# Side-chain swaps in a minibinder against a SnoaL-like protein

The target was a SnoaL-like domain-containing protein from Pseudomonadota.

Target sequence: MQNIKQTVIDALQTLVSNPEHDENKIAVFFDPSYQQVVDGKQLDYSGFIQHIAALKSHTKHMSVSIKSIVAENDTVFTHHYVNVEKNQGERSEFEVFARFTLASGRIICCEELTRMISGAPNDRDLGSRS

Starting binder sequence: GEIVLDEELLADLTDEELARLARLLAYAMVYADAQRGREITPETIREAFEQALRLYAEARRRARRR

Here is the predicted structure of the unmutated complex.
Amino acid sequence: MQNIKQTVIDALQTLVSNPEHDENKIAVFFDPSYQQVVDGKQLDYSGFIQHIAALKSHTKHMSVSIKSIVAENDTVFTHHYVNVEKNQGERSEFEVFARFTLASGRIICCEELTRMISGAPNDRDLGSRS
Amino acid sequence: GEIVLDEELLADLTDEELARLARLLAYAMVYADAQRGREITPETIREAFEQALRLYAEARRRARRR
């Protein structure tokens, strides 16, 4: 129970808060069968890896603030905020509600509801942009 | 980058605040299911709220360290 919450916390640190795109670290937390759904758009594992790489290449800094994290069985729910500073200094903030499903200690699925709190209109889909 | 976790704030939530938080999570759950093609009905909303409330009530109890 508590271990899967920590897995999700560590995964968010690796994906968002760590400035380096480290595919070996991502593979520690995410299973190759991973499917992600964000705002109705679905990505498989390779699409997800490409998305994270693209996101990090365009951003100078990102941070995550987890407001709540709860778990039941193999499911973890988060309510968190992501702050993004792009390479040119533009900033945006997103509110995220996410459901993570785990199997054998790794994340196999995530469904997200993401809302931009502040930032440029062009960045509304930043969390799902391929 | 760094990550901030606010779990201890759950200990201080009133029942009303807990229910409000549970409604937000229930909404997110229903939205996530709808993204997968599941029907949104009064029953699925009720079930999501009951699940969310149970999860947050348990988390609050743990944060209070009984």

All structures and binding outcomes here were computed, not measured.

## Round 1: L21K/L55I

L21K/L55I vs. the starting design, in predicted binding: advantage to the starting design, which remained the parent. Binder Leu21, in helix 2, had only grazed target His79, while Leu55, in helix 3, had rested against target Val70, Glu72 and Phe77. The variant could not be placed reliably on the target, and the loss could not be assigned to either swap alone.

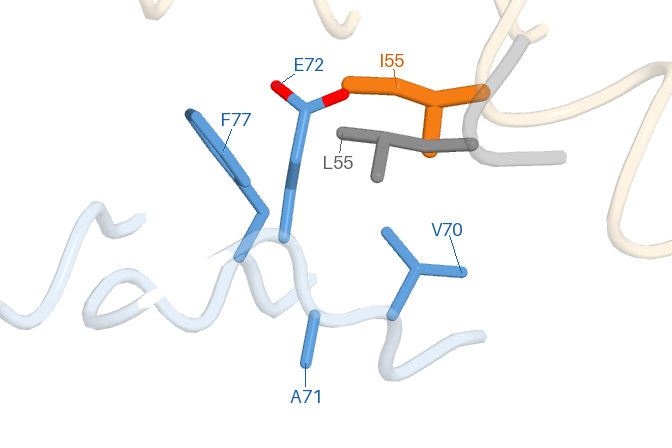
L55I beside target Val70, Ala71, Glu72 and Phe77, with the old side chain gray, the new one orange and target residues blue. Throughout, dashed lines are the polar contacts of just the one model drawn; the text counts only contacts that most of the models share.

## Round 2: L5F

With L5F, the modelled complex seemed about as tightly bound as the parent. Binder Leu5, in the loop after the strand, had leaned on target Ile66, and phenylalanine also reached Ile9 and Ile69. Covering more of this hydrophobic patch brought no evident benefit, so the swap was not kept.

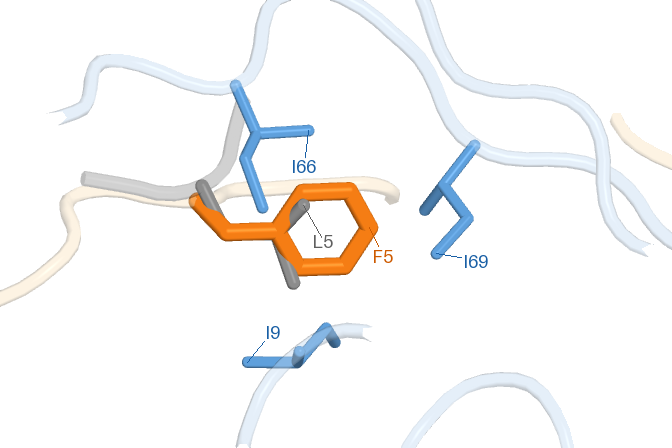
L5F with target Ile9, Ile66 and Ile69.

## Round 3: D6W

Computed for D6W: weaker binding to the target. Binder Asp6, in the same loop, had formed a backbone hydrogen bond with target Ile66 and a salt bridge with Lys67. Tryptophan removed the charge and added bulk, either of which might have hurt, but its complex was too uncertain to tell. The parent stayed.

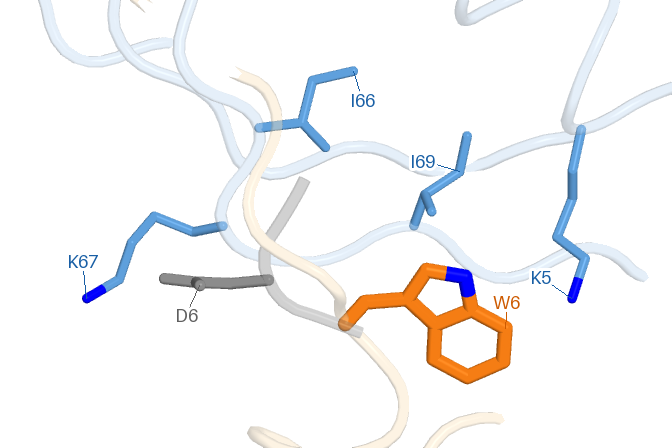
D6W with target Lys5, Ile66, Lys67 and Ile69.

## Round 4: R62L

The R62L swap reduced predicted affinity for the target and was set aside. Binder Arg62, in helix 3, had lain near target Lys5, so removing its positive charge might have been expected to ease repulsion. No dependable binding geometry emerged for the variant, and the contacts did not explain the loss.

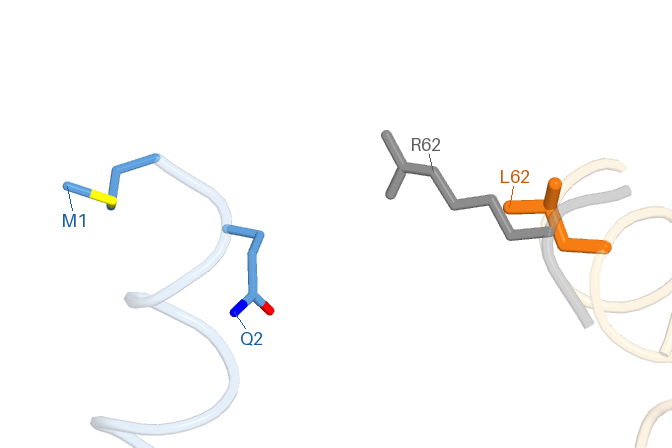
R62L with target Met1 and Gln2.

## Round 5: L5V/L21E

L5V/L21E vs. the parent, in predicted binding: a large advantage to the variant, which became the new parent. Binder Val5 touched target Ile9 as well as Ile66. Where binder Leu21 had merely brushed target His79, Glu21 hydrogen-bonded to it and formed a salt bridge with target Lys67, which gave up its pairing with binder Asp6.

Among other shifts, binder Met29 gained contact with target Phe97, and binder Gly1 lost its backbone bond to target Ser17. A carboxylate plausibly suited the lysine and histidine better than leucine had, although this round did not separate the two swaps.

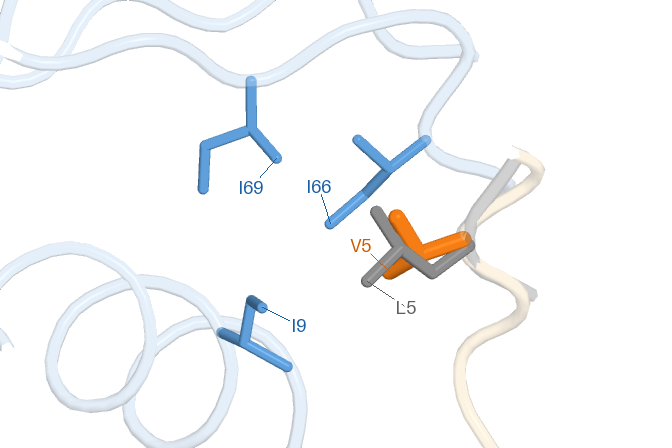
L5V with target Ile9, Ile66 and Ile69.

## Round 6: E21G

With E21G, the modelled complex seemed far more loosely bound, and the parent kept Glu21. Glycine had no side chain to offer target Lys67 or His79, and the variant found no trustworthy placement. Because glycine also tends to destabilize helices, the loss could have reflected a less stable helix 2 as well as missing polar contacts.

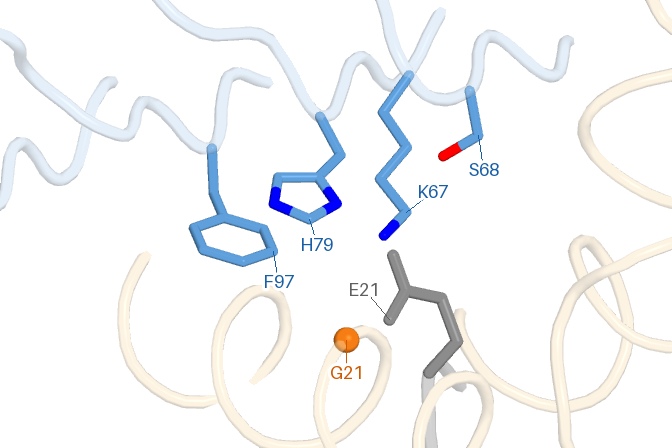
E21G with target Lys67, Ser68, His79 and Phe97.

## Round 7: I3L

Computed for I3L: much weaker binding to the target. Ile3, on the binder's strand, had nestled among target Ile9, Leu12, Gln13, Val64 and Ile66. Leucine reached only Ile9 and Gln13, and the backbones of binder residues 1 and 3 lost their hydrogen bonds to Gln13. The two side chains differ in branching rather than size, which suggested that this groove between the target's helix and strand was selective for shape. Ile3 stayed.

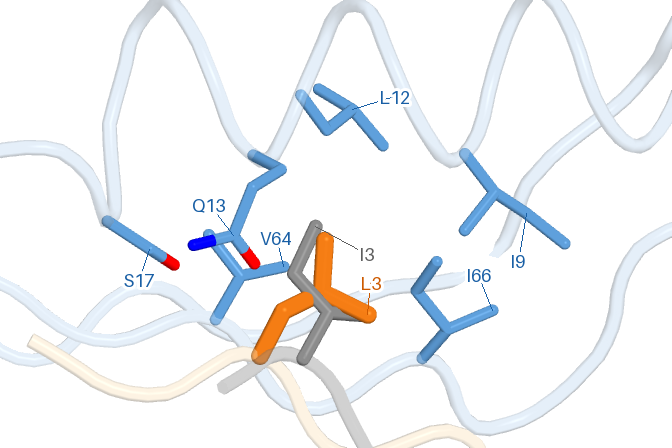
I3L with target Ile9, Leu12, Gln13, Val64 and Ile66.

## Round 8: L55I

The L55I swap, made alone, sharply reduced predicted affinity and was not kept. Like leucine, binder Ile55 met target Val70, Glu72 and Phe77, so the local contacts did not account for the drop. Farther away, binder Ala59 gained contact with target Val70, while binder Leu25 and Met29 came away from target Phe97, and Met29 from Ala98 too. A β-branched residue in helix 3 may have altered how the neighboring helix 2 sat on the target's sheet.

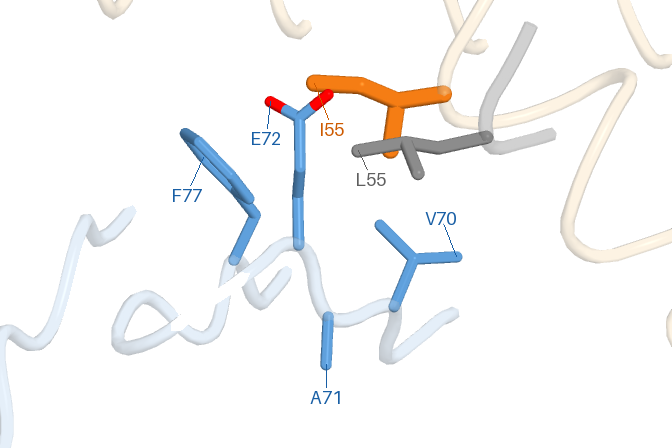
L55I with target Val70, Ala71, Glu72 and Phe77.

## Round 9: D33Q

D33Q vs. the parent, in predicted binding: a large advantage to the parent. Binder Asp33, in helix 2, had formed a salt bridge with target Arg99. Glutamine is longer and neutral, so loss of the charge pair was a likely cause, though the variant's position was too poorly defined to confirm it.

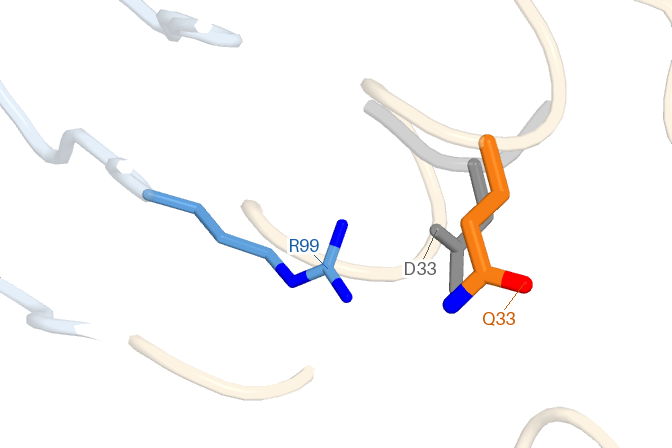
D33Q with target Arg99.

## Round 10: Q35H

With Q35H, the modelled complex seemed more loosely bound, and the parent stood. Binder Gln35, near the end of helix 2, had lain against Gly40 in a target loop. Histidine kept that contact and added target Asp39. The rigid ring may have fitted the loop less comfortably than a flexible amide, but the contacts themselves gave no clear reason.

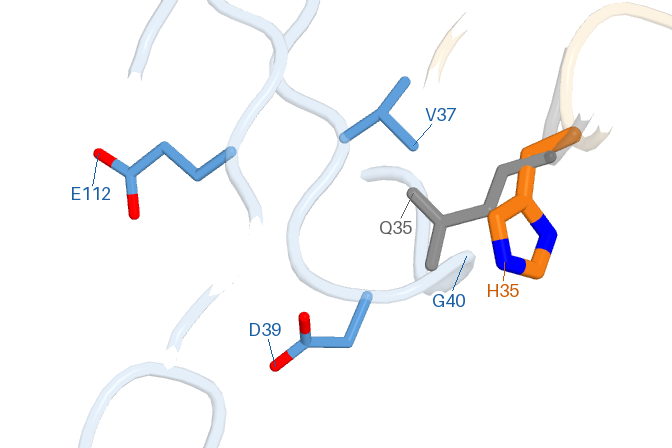
Q35H with target Val37, Asp39, Gly40 and Glu112.

## Round 11: A59F

Computed for A59F: much weaker binding to the target. Binder Ala59, in helix 3, had made only glancing contact with target Val70, and the phenylalanine variant settled into no convincing arrangement. There was probably too little room for an aromatic ring where the helix approached the target. Alanine was retained.

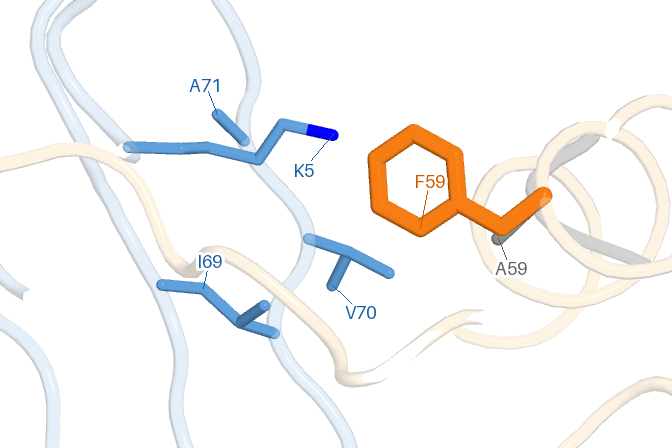
A59F, laid onto the parent's pose, with target Lys5, Ile69, Val70 and Ala71.

## Round 12: E21Q

The E21Q swap reduced predicted affinity for the target and was dropped. Binder Gln21 preserved the hydrogen bond to target His79 but lost the salt bridge to Lys67. Since glutamine nearly matches glutamate in shape, this pointed to a contribution from the charge itself. The loss was milder than with glycine, consistent with some remaining value in the hydrogen bond or in better helix stability.

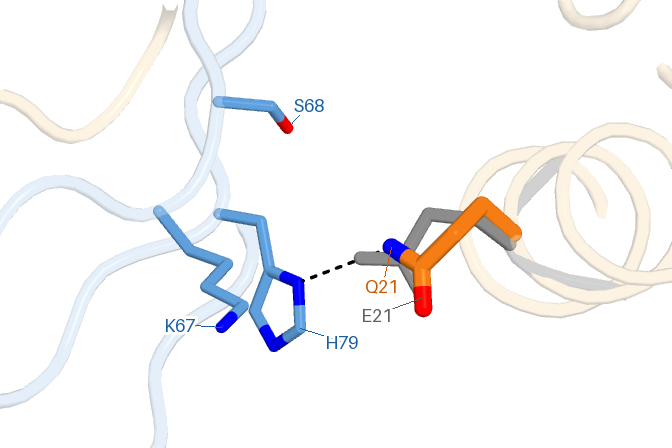
E21Q with target Lys67, Ser68 and His79.

## Round 13: R54H

R54H vs. the parent, in predicted binding: the parent won by a wide margin. Binder Arg54, in helix 3, had formed a salt bridge with target Glu72, which histidine scarcely reached. Binder Leu25 also lost touch with target Phe97. Shorter and mostly uncharged at neutral pH, histidine was presumably a poor partner for the glutamate.

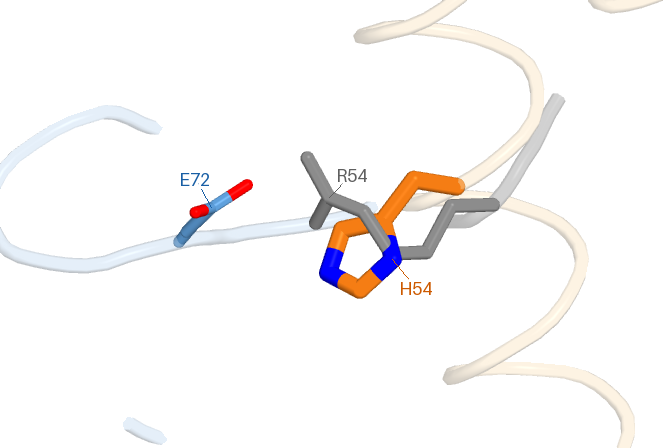
R54H with target Glu72.

## Round 14: V5M

With V5M, the modelled complex seemed about as tightly bound, so the parent kept Val5. Methionine held on to target Ile9 but not Ile66, and binder Leu25 left target Phe97. Meanwhile, binder Asp6 settled against target Ile66 and Lys67, and binder Glu7 formed a salt bridge with target Lys5. These shifts may have offset one another. As with L5F, this loop position appeared tolerant of different hydrophobic side chains.

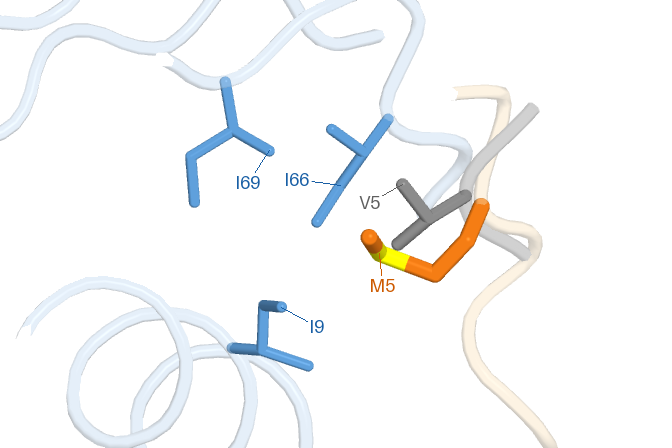
V5M with target Ile9, Ile66 and Ile69.

## Round 15: L24A/L55I

Computed for L24A/L55I: much weaker binding to the target, and neither swap was kept. Binder Ala24, in helix 2, still touched target Phe97, and Ile55 retained leucine's partners. However, binder Asp6 lost its backbone bond to target Ile66, and binder Leu25 and Arg36 parted from target Phe97 and Val37, respectively. L55I alone had already caused a large drop, so the effect of L24A remained unresolved.

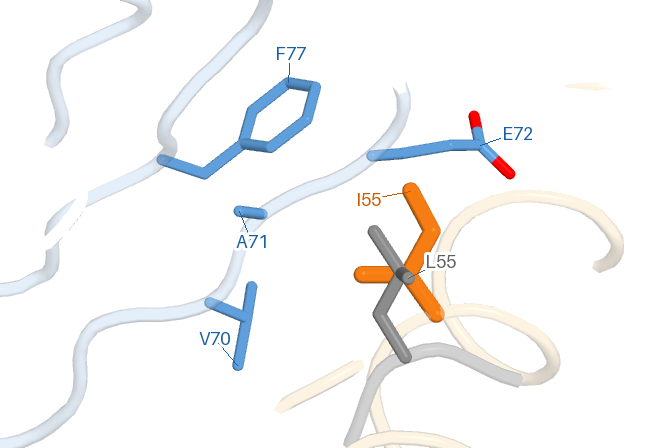
L55I with target Val70, Ala71, Glu72 and Phe77.

## Round 16: A32I

The A32I swap enhanced predicted affinity for the target, and the variant became the parent. Binder Ala32, in helix 2, had only skimmed target Arg99 and Glu111, whereas isoleucine lay along Glu111, Glu112 and Leu113 of a target strand. The larger hydrophobic side chain probably filled space that alanine had left open.

Binder Glu2 also gained a backbone hydrogen bond with target Val64, and binder Glu21 added packing against target Lys67. Some helix 2 contacts lapsed, including that of Leu25 with target Phe97. That contact had now vanished in weaker, tied and stronger predictions alike, making it a poor guide to outcome.

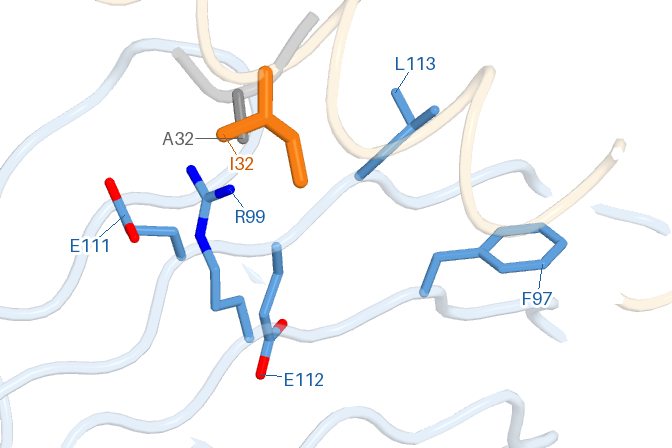
A32I with target Phe97, Arg99, Glu111, Glu112 and Leu113.

## Round 17: Y27R

Y27R vs. the parent, in predicted binding: essentially a tie, and Tyr27 stayed. Neither side chain at this helix 2 position made lasting contact with the target, which probably explained the tolerance. The backbone bond between binder Glu2 and target Val64 disappeared without apparent cost.

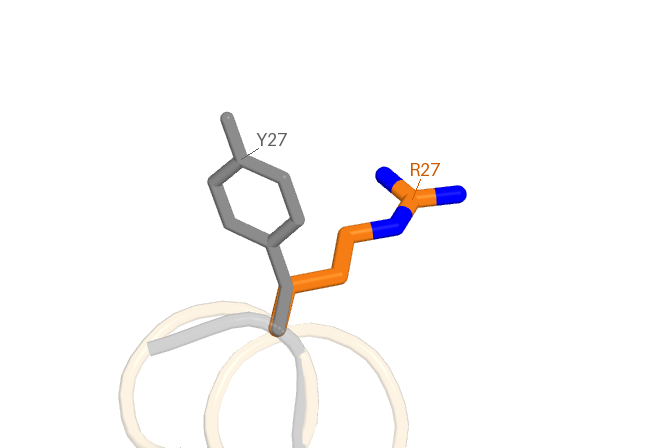
Y27R, with no target residue close enough to be drawn.

## The best design

The best design was the round 16 variant, which carried L5V/L21E/A32I and ranked far above the start in predicted binding. Its interface was modelled with confidence.

Final binder sequence: GEIVVDEELLADLTDEELAREARLLAYAMVYIDAQRGREITPETIREAFEQALRLYAEARRRARRR

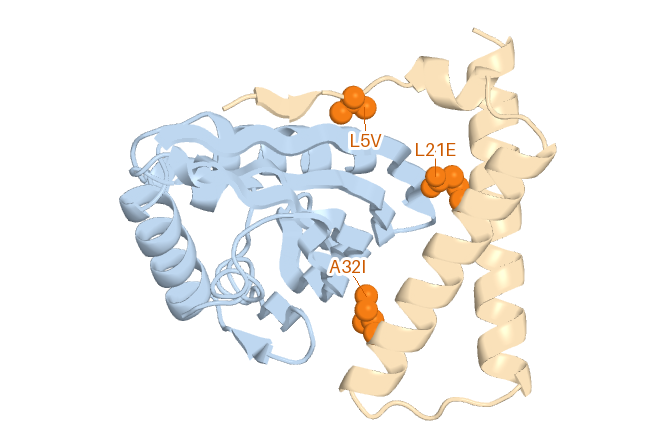
The whole final complex, with the target pale blue, the binder pale orange and side chains that differ from the start as orange spheres.

## What the predictions favored

The predictions favored a short binder strand paired through its backbone with target Val64 and Ile66, with isoleucine at binder position 3 fitting the adjacent groove. Position 5 accepted several hydrophobic residues, and position 27, off the interface, tolerated arginine.

On the binder's helices, they favored complementary charges: Glu21 for target Lys67 and His79, Asp33 for target Arg99, and Arg54 for target Glu72. Hydrophobic packing was best served by Ile32 against target Glu111 to Leu113, and by Leu55 against target Val70 and Phe77. Binder Leu24, Leu25, Ala28 and Met29 covered target Phe77 and Phe97, though none was varied alone.

Changes to avoid in the binder were neutralizing those charged residues, exchanging leucine and isoleucine at position 3 or 55, and placing a bulky ring at position 6 or 59. Gln35 was also preferred to histidine and Arg62 to leucine, for reasons the contacts left unclear. Overall, predicted binding to this target appeared to depend more on matching charge and side-chain shape than on touching additional residues.